# Designing a minibinder for a DUF4387 protein

The target is a DUF4387 domain-containing protein from Alphaproteobacteria.

Target sequence: MKTVKDVCRHVRSKNAGPYWVTFDLFFDGPENFAKYSQSPALGADLMHRLFGASPDQVKRFAVPSLNVVKISYARTSPQGGEIERDMHCGQQFARLLDVQLD

Starting binder sequence: SPEMSEEMEKEMAEMAGTPAGYLMDFLDEWFYVYEPGRPESVKNPADLPPEEQAARAREIAIFEGLPPAHKAEAEAFLAAQ

The predicted pose of the binder on its target:
């Protein structure tokens, strides 16, 4: 059994403009990327379950040259209002660390 | 942890100016301008607030300034989406 924390050298989260949150999963080495980057656990259902995202407003990009998967979800309200701050969003990655990939 | 944060910052800095680093930044900014996750009324670039229009112009300029090999890689990546 492998989790995101087990197979990634870095995981971060950040705002992507006022309407999106993005996660970058830096897989530890090309073998971990090849084996786990396409896990069905890393998708729209995860973003919906953890953050309330609409499944059709989740984007996923694989960047093989860096062994990175980028997953983004659209907020239901823009960042910068009274709902959320950048620093709070920068800590959302912690909720991914225990996600089981196999 | 402090080591993970420092190592991530170092990796981000080493990626800067490479095709993969540009692509990572462009994907973040592209969602900001083109796919905001908002009602359909905010789809025309001219209808964006001025600050967002300026951000879009900077992203386009960055993408258009890539060397041909970097642009080809970014275009192939975007086409697979």
């Amino acid at each position: 059994m492998k989790t995101v924390k087990d197979v990634c050298r870095h995981v971060r989260s950040k705002n992507a403009g006022p309407y999106w949150v993005t996660f970058d999963l830096f897989f530890d080495g090309p073998e971990n990327f090849a084996k786990y980057s396409q896990s069905p656990a890393l998708g729209a259902d995860l973003m919906h379950r953890l953050f309330g995202a609409s499944p059709d407003q989740v984007k996923r990009f694989a960047v093989p040259s860096l062994n990175v998967v980028k997953i983004s979800y659209a907020r239901t309200s823009p960042q910068g209002g009274e709902i959320e701050r950048d620093m709070h969003c920068g800590q959302q990655f912690a909720r991914l660390l225990d996600v089981q990939l196999d | 942890s402090p080591e993970m944060s420092e190592e991530m910052e170092k990796e981000m800095a080493e990626m800067a100016g490479t095709p993969a680093g540009y692509l990572m930044d462009f994907l973040d900014e592209w969602f900001y301008v083109y796919e905001p996750g908002r009602p359909e009324s905010v789809k025309n670039p001219a209808d964006l607030p001025p600050e967002e229009q300026a951000a879009r112009a900077r992203e386009i300029a960055i993408f258009e300034g890539l060397p041909p090999a970097h642009k080809a890689e970014a275009e192939a990546f975007l086409a697979a989406q």

Every structure and every change in binding here is computed, not measured.

## The aromatic contacts and the patch around target L66

Which binds more tightly, the E35->I/F77->I/Q81->M variant or the starting design, our incumbent? The incumbent, by prediction. Its E35 rests on target W20 and its F77 on target F61, while its terminal Q81 has no steady partner. The variant cannot be placed reliably, so losing the aromatic pairing is only one possible cause.

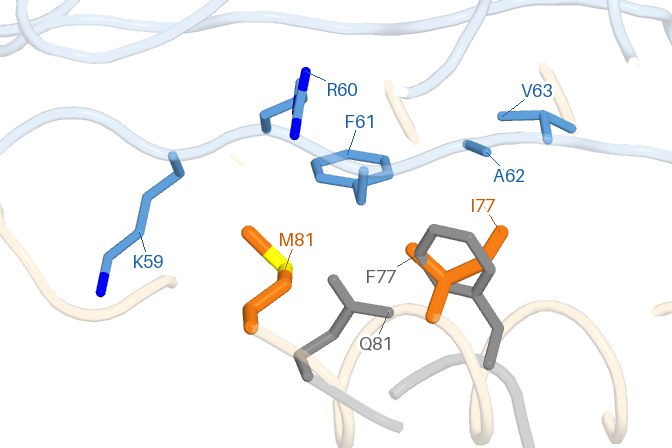
F77->I and Q81->M near target K59, F61 and V63, with old side chains gray, new ones orange and target residues blue. Only one of the repeated predictions is pictured each time, with dashes for its possible hydrogen bonds; only those that persist from model to model count as bonds in the text.

What does A20->D/F77->V do to binding? It impairs predicted binding, and the model settles on no clear arrangement. Binder A20, in helix 2, ordinarily touches target L66. Aspartate would bring a charge to that nonpolar contact, while valine would offer target F61 less surface than phenylalanine does.

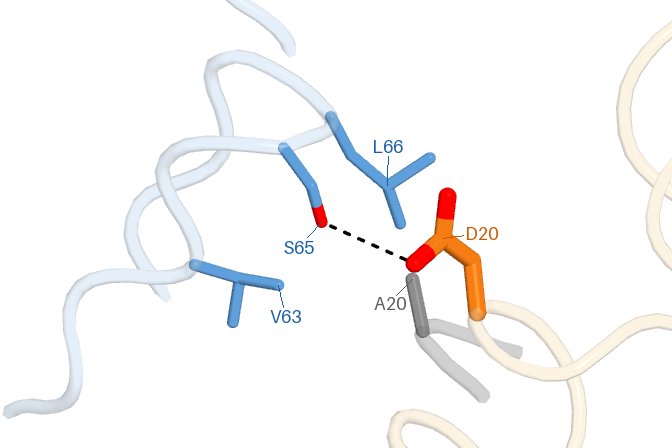
A20->D beside target V63, S65 and L66.

Does A20->F/M24->K enhance binding? No, predicted binding falls sharply. Binder A20 and M24 both lie against target L66. A ring might crowd this patch and lysine might bury a charge there, but without a trustworthy bound structure both ideas remain inferences.

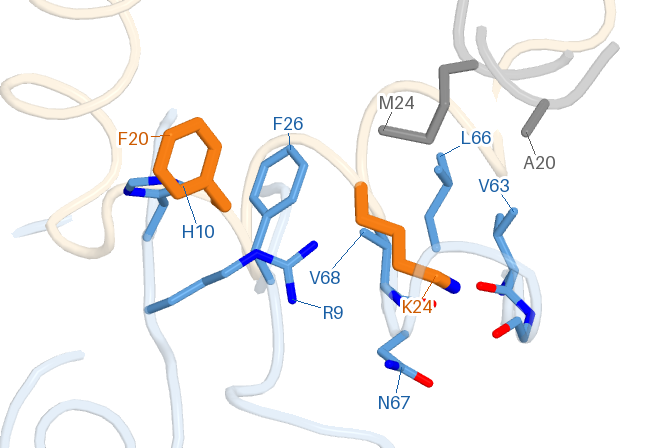
A20->F and M24->K, laid onto the incumbent's pose, near target F26, L66 and V68.

## The charged strands and their surroundings

How does D28->L/Q81->M affect recognition of the target? Predicted recognition suffers badly, and the binder's placement becomes uncertain. In helix 2, binder D28 forms salt bridges with target K14 and K70, which leucine cannot do. Since binder Q81 has no regular contact to lose, the missing charge is the likelier explanation.

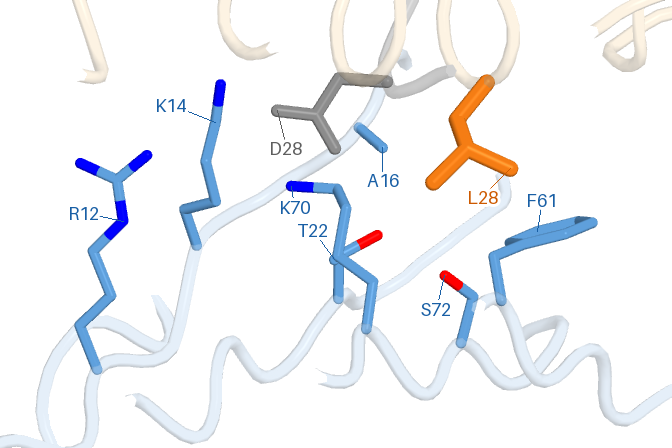
D28->L among target R12, K14 and K70.

Is E11->W/M15->F/L27->W predicted to strengthen or weaken binding? To weaken it greatly. In the incumbent, E11 forms a salt bridge with target R9 and a hydrogen bond with target H10, M15 meets target L66, and L27 lies against target F61 and K70. Three larger side chains may overfill the interface, though no dependable structure shows which matters.

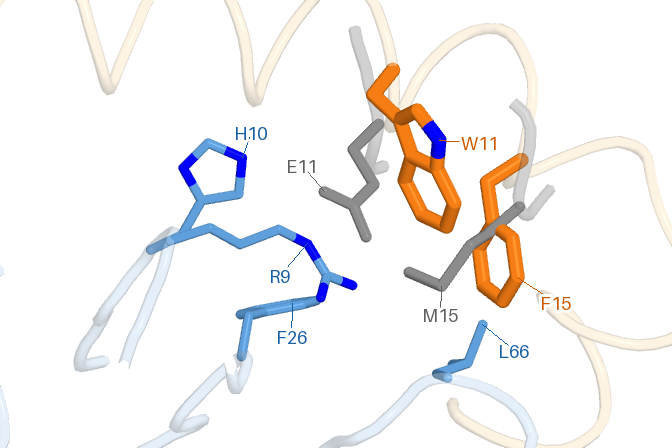
E11->W and M15->F, laid onto the incumbent's pose, near target R9, H10, F26 and L66.

Set E7->S/D28->S beside the incumbent: which holds the target better? The incumbent is predicted to. Binder E7 only grazes target H10, whereas serine at binder position 28 gives up the salt bridges. The variant's placement is unresolved, but with both leucine and serine appearing in weaker variants, charge seems to matter here beyond mere polarity.

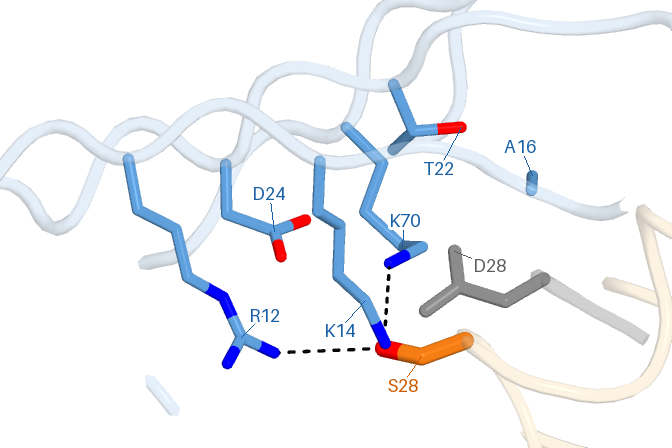
D28->S near target R12, K14, D24 and K70.

How would you expect F77->Y/Q81->T to fare? Computed binding is impaired, with no convincing docked arrangement. Tyrosine preserves the ring that meets target F61 but adds a hydroxyl, which could be costly to bury. The threonine replaces a residue without a stable partner, yet its contribution cannot be excluded.

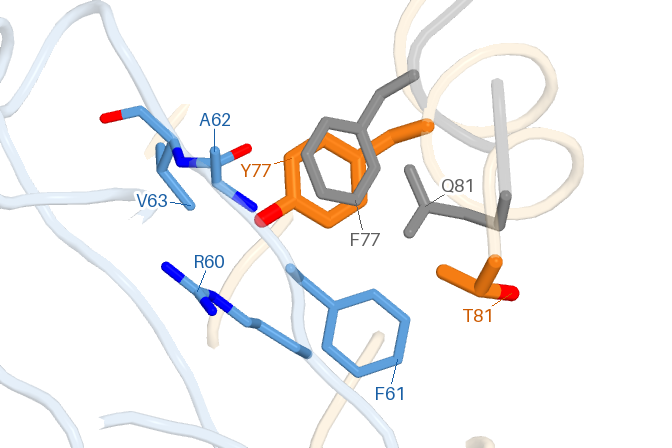
F77->Y and Q81->T near target R60, F61 and V63.

Does E11->F/E59->M enhance binding? Yes, predicted binding improves greatly, and this variant becomes the incumbent. Binder F11 trades glutamate's salt bridge and hydrogen bond for packing against target R9, H10 and F26. Binder M15 and M24 now reach target F26 too, and binder Y34 meets target W20.

Binder position 59, in helix 3, has no lasting target contact before or after. A nonpolar cluster around target F26 is therefore the plausible explanation, although neither substitution is tested alone. The earlier tryptophan at position 11 may have been too large, or let down by its companions.

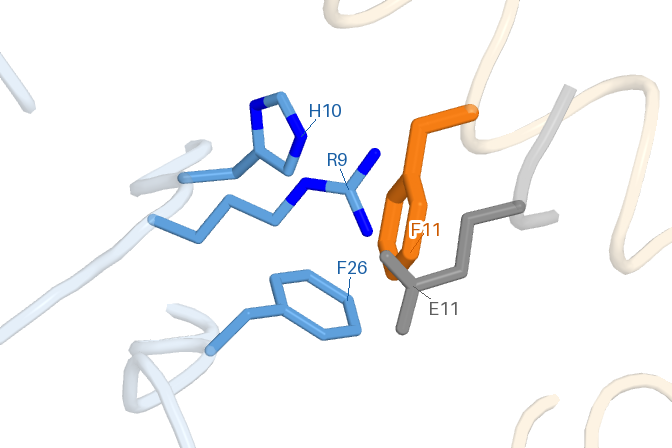
E11->F beside target R9, H10 and F26.

## The binder loop and the helices beside it

What happens to recognition with M8->N/P36->M? It is predicted to suffer greatly. Binder N8 keeps methionine's contacts with target H10, V11 and R12, and even adds hydrogen bonds to H10 and the V11 backbone. In the loop, however, the incumbent's P36 nestles against target Y19, W20 and A74, and M36 keeps none of those contacts. New hydrogen bonds need not repay lost packing.

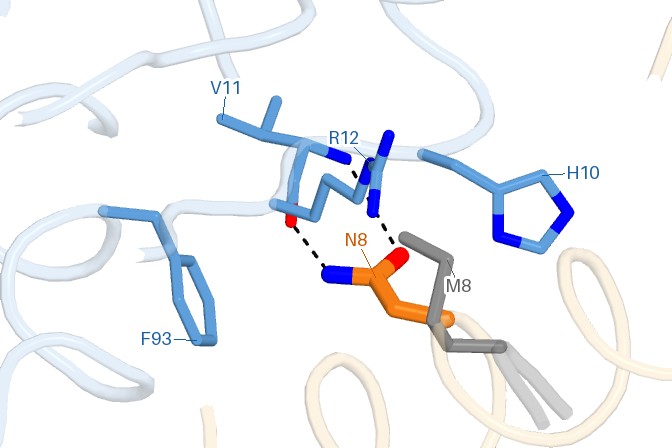
M8->N near target H10, V11, R12 and F93.

Should F31->L/E35->P/E52->Q strengthen or weaken binding? It is predicted to strengthen it, and all three substitutions are carried forward. Binder L31 retains contact with target W20 and S72, gives up target K59 and K70, and gains target A16 plus a backbone hydrogen bond to W20. Binder P35 stays on target Y19, joined by Q52 from helix 3.

Elsewhere some contacts go, including binder Y34's packing against target W20, while binder Q81 gains a hydrogen bond to target K59. A smaller side chain and a stiffer loop may seat this region better, but the credit cannot be divided.

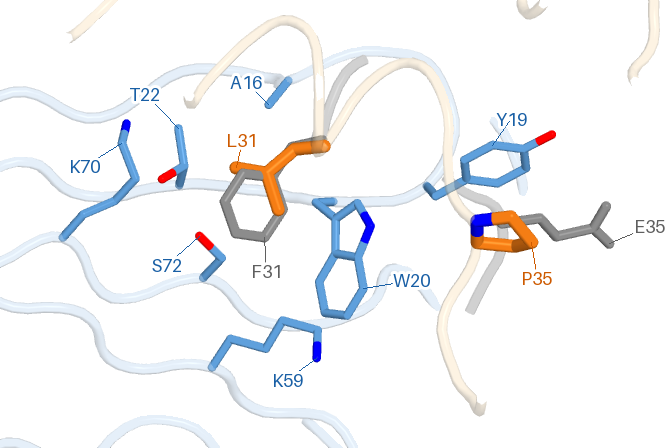
F31->L and E35->P near target A16, Y19, W20 and S72.

Which binds more tightly, Y32->R/P36->I/Q52->A or the new incumbent? The incumbent, by a wide predicted margin. Binder Y32 covers target G17 and P18, whereas arginine lies over A16 and G17. Binder I36 loses proline's hold on target Y19, W20, Q57 and A74, and binder A52 lets go of Y19. Each change could loosen the grip around this target loop.

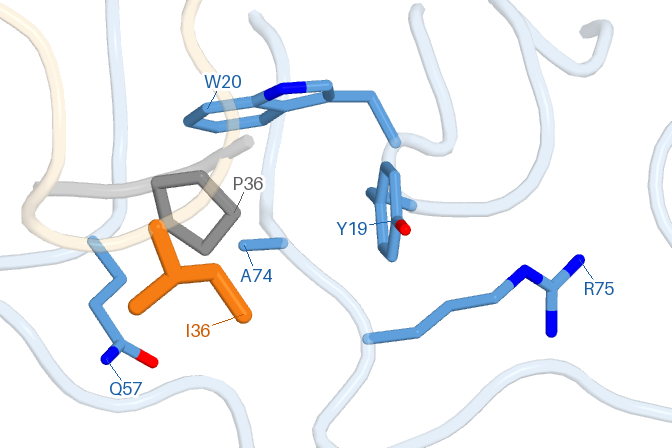
P36->I near target Y19, W20, Q57 and A74.

What becomes of binding with L27->K/P36->A? It is severely impaired in the prediction, which finds no reliable placement. Lysine would put a positive charge where binder L27 meets target F61 and the already positive K70. Alanine removes the proline ring that both restrains the binder loop and touches the target. Either could be costly.

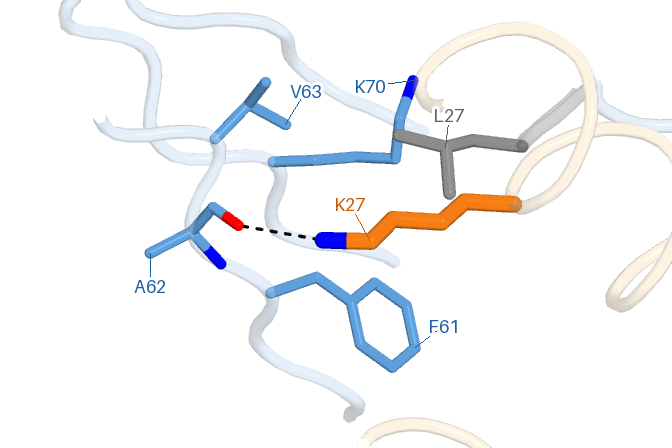
L27->K beside target F61, V63 and K70.

Does P35->L/Q52->Y/F77->R improve binding? No, modelled binding drops steeply. Binder L35 meets target W20 and K59 in place of Y19, binder Y52 only brushes target G17 and P18, and binder R77 still touches target F61. The whole binder shifts, parting its M12 and M15 from target F26 and its A20 from target L66, so the damage may extend well beyond the substituted sites.

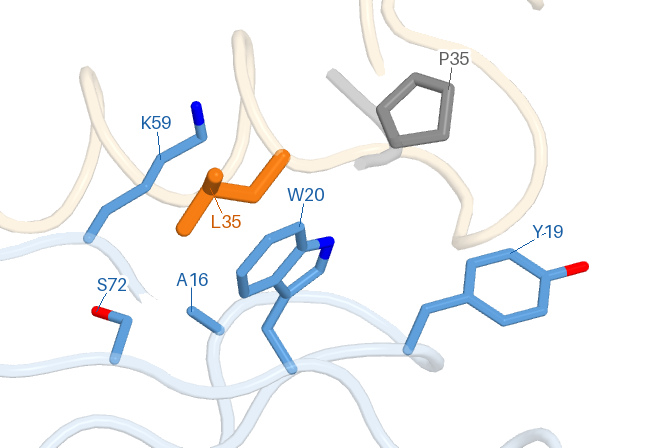
P35->L near target Y19, W20 and K59.

How well does the M8->L/M12->Y/A20->W variant recognise the target? Far less well, according to the prediction. Binder L8 keeps target H10 and R12 but loses V11, while the new tyrosine and tryptophan retain their predecessors' partners. Binder M15 also leaves target F26, and binder D28 loses a salt bridge with target R12. The added bulk may disturb neighbouring interactions.

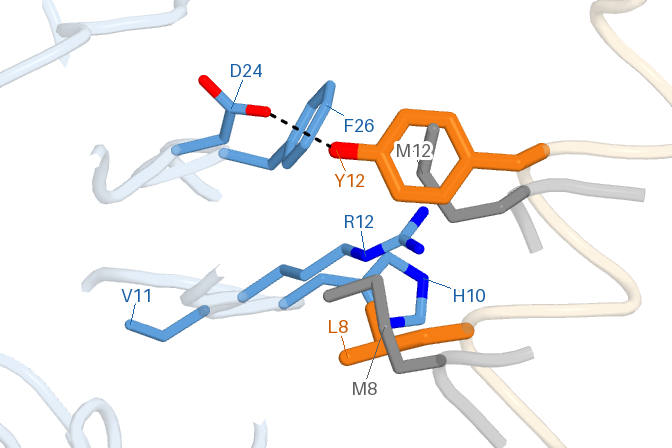
M8->L and M12->Y near target H10, V11, R12 and F26.

Will P36->R/Q52->I/E73->L strengthen or weaken binding? It is predicted to weaken it greatly. Binder R36 merely skims target W20 and Q57, and binder I52 loses target Y19. In helix 4, binder E73 hydrogen-bonds to target S65, including its backbone, which a leucine side chain cannot do. The binder moves, plausibly because several footholds go together.

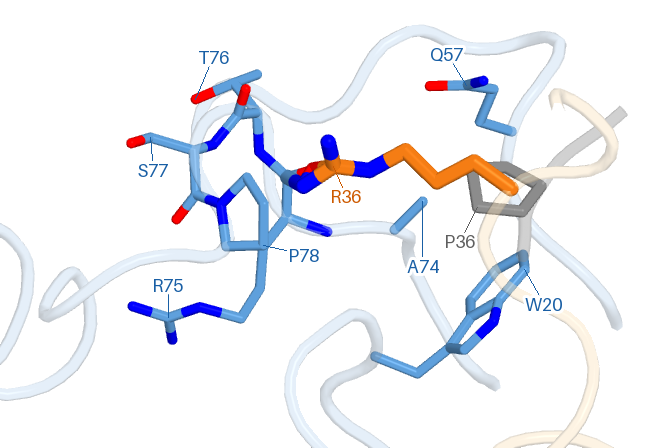
P36->R near target W20, Q57 and A74.

Between L31->M/P35->E and the incumbent, which binds more tightly? The prediction strongly favors the incumbent. Binder M31 keeps leucine's contacts and adds target F61, while the restored binder E35 still meets target Y19. The contacts do not explain this loss, though greater side-chain and loop flexibility might.

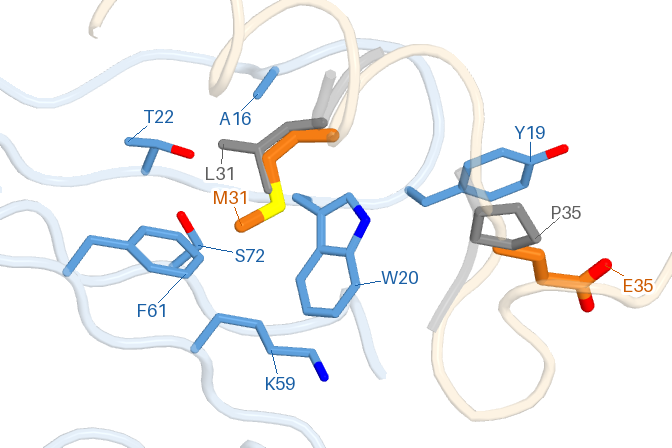
L31->M and P35->E near target A16, Y19, W20 and F61.

## The whole interface

The best design carries E11->F/F31->L/E35->P/E52->Q/E59->M and is predicted to bind far better than the start, with a confidently modelled interface.

Final sequence: SPEMSEEMEKFMAEMAGTPAGYLMDFLDEWLYVYPPGRPESVKNPADLPPEQQAARARMIAIFEGLPPAHKAEAEAFLAAQ

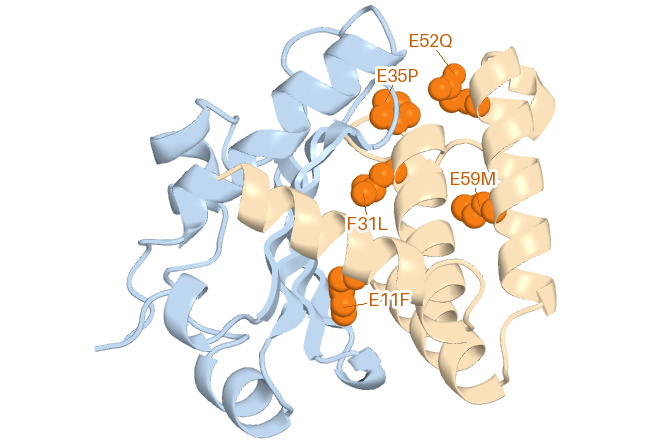
The final complex, with the target pale blue, the binder pale orange and side chains that differ from the start as orange spheres.

What, then, does this target want? The predictions favor nonpolar packing around target H10 and F26, supplied by binder F11 and methionines 8, 12 and 15. In helix 2, they favor a small residue at 20, aliphatic side chains at 24 and 27, and aspartate at 28, facing target R12, K14 and K70. Around target G17 to W20, they favor binder L31, Y32, P35, P36 and Q52 together. In helix 4, they favor binder E73 for hydrogen bonds to target S65 and binder F77 against target F61.

They disfavor removing binder D28's charge, replacing binder P36 or F77, enlarging binder A20, and putting charges into the nonpolar contacts of helix 2. Every variant combines substitutions, so these preferences are inferences, best supported where different replacements at one position repeatedly accompany weaker predicted binding.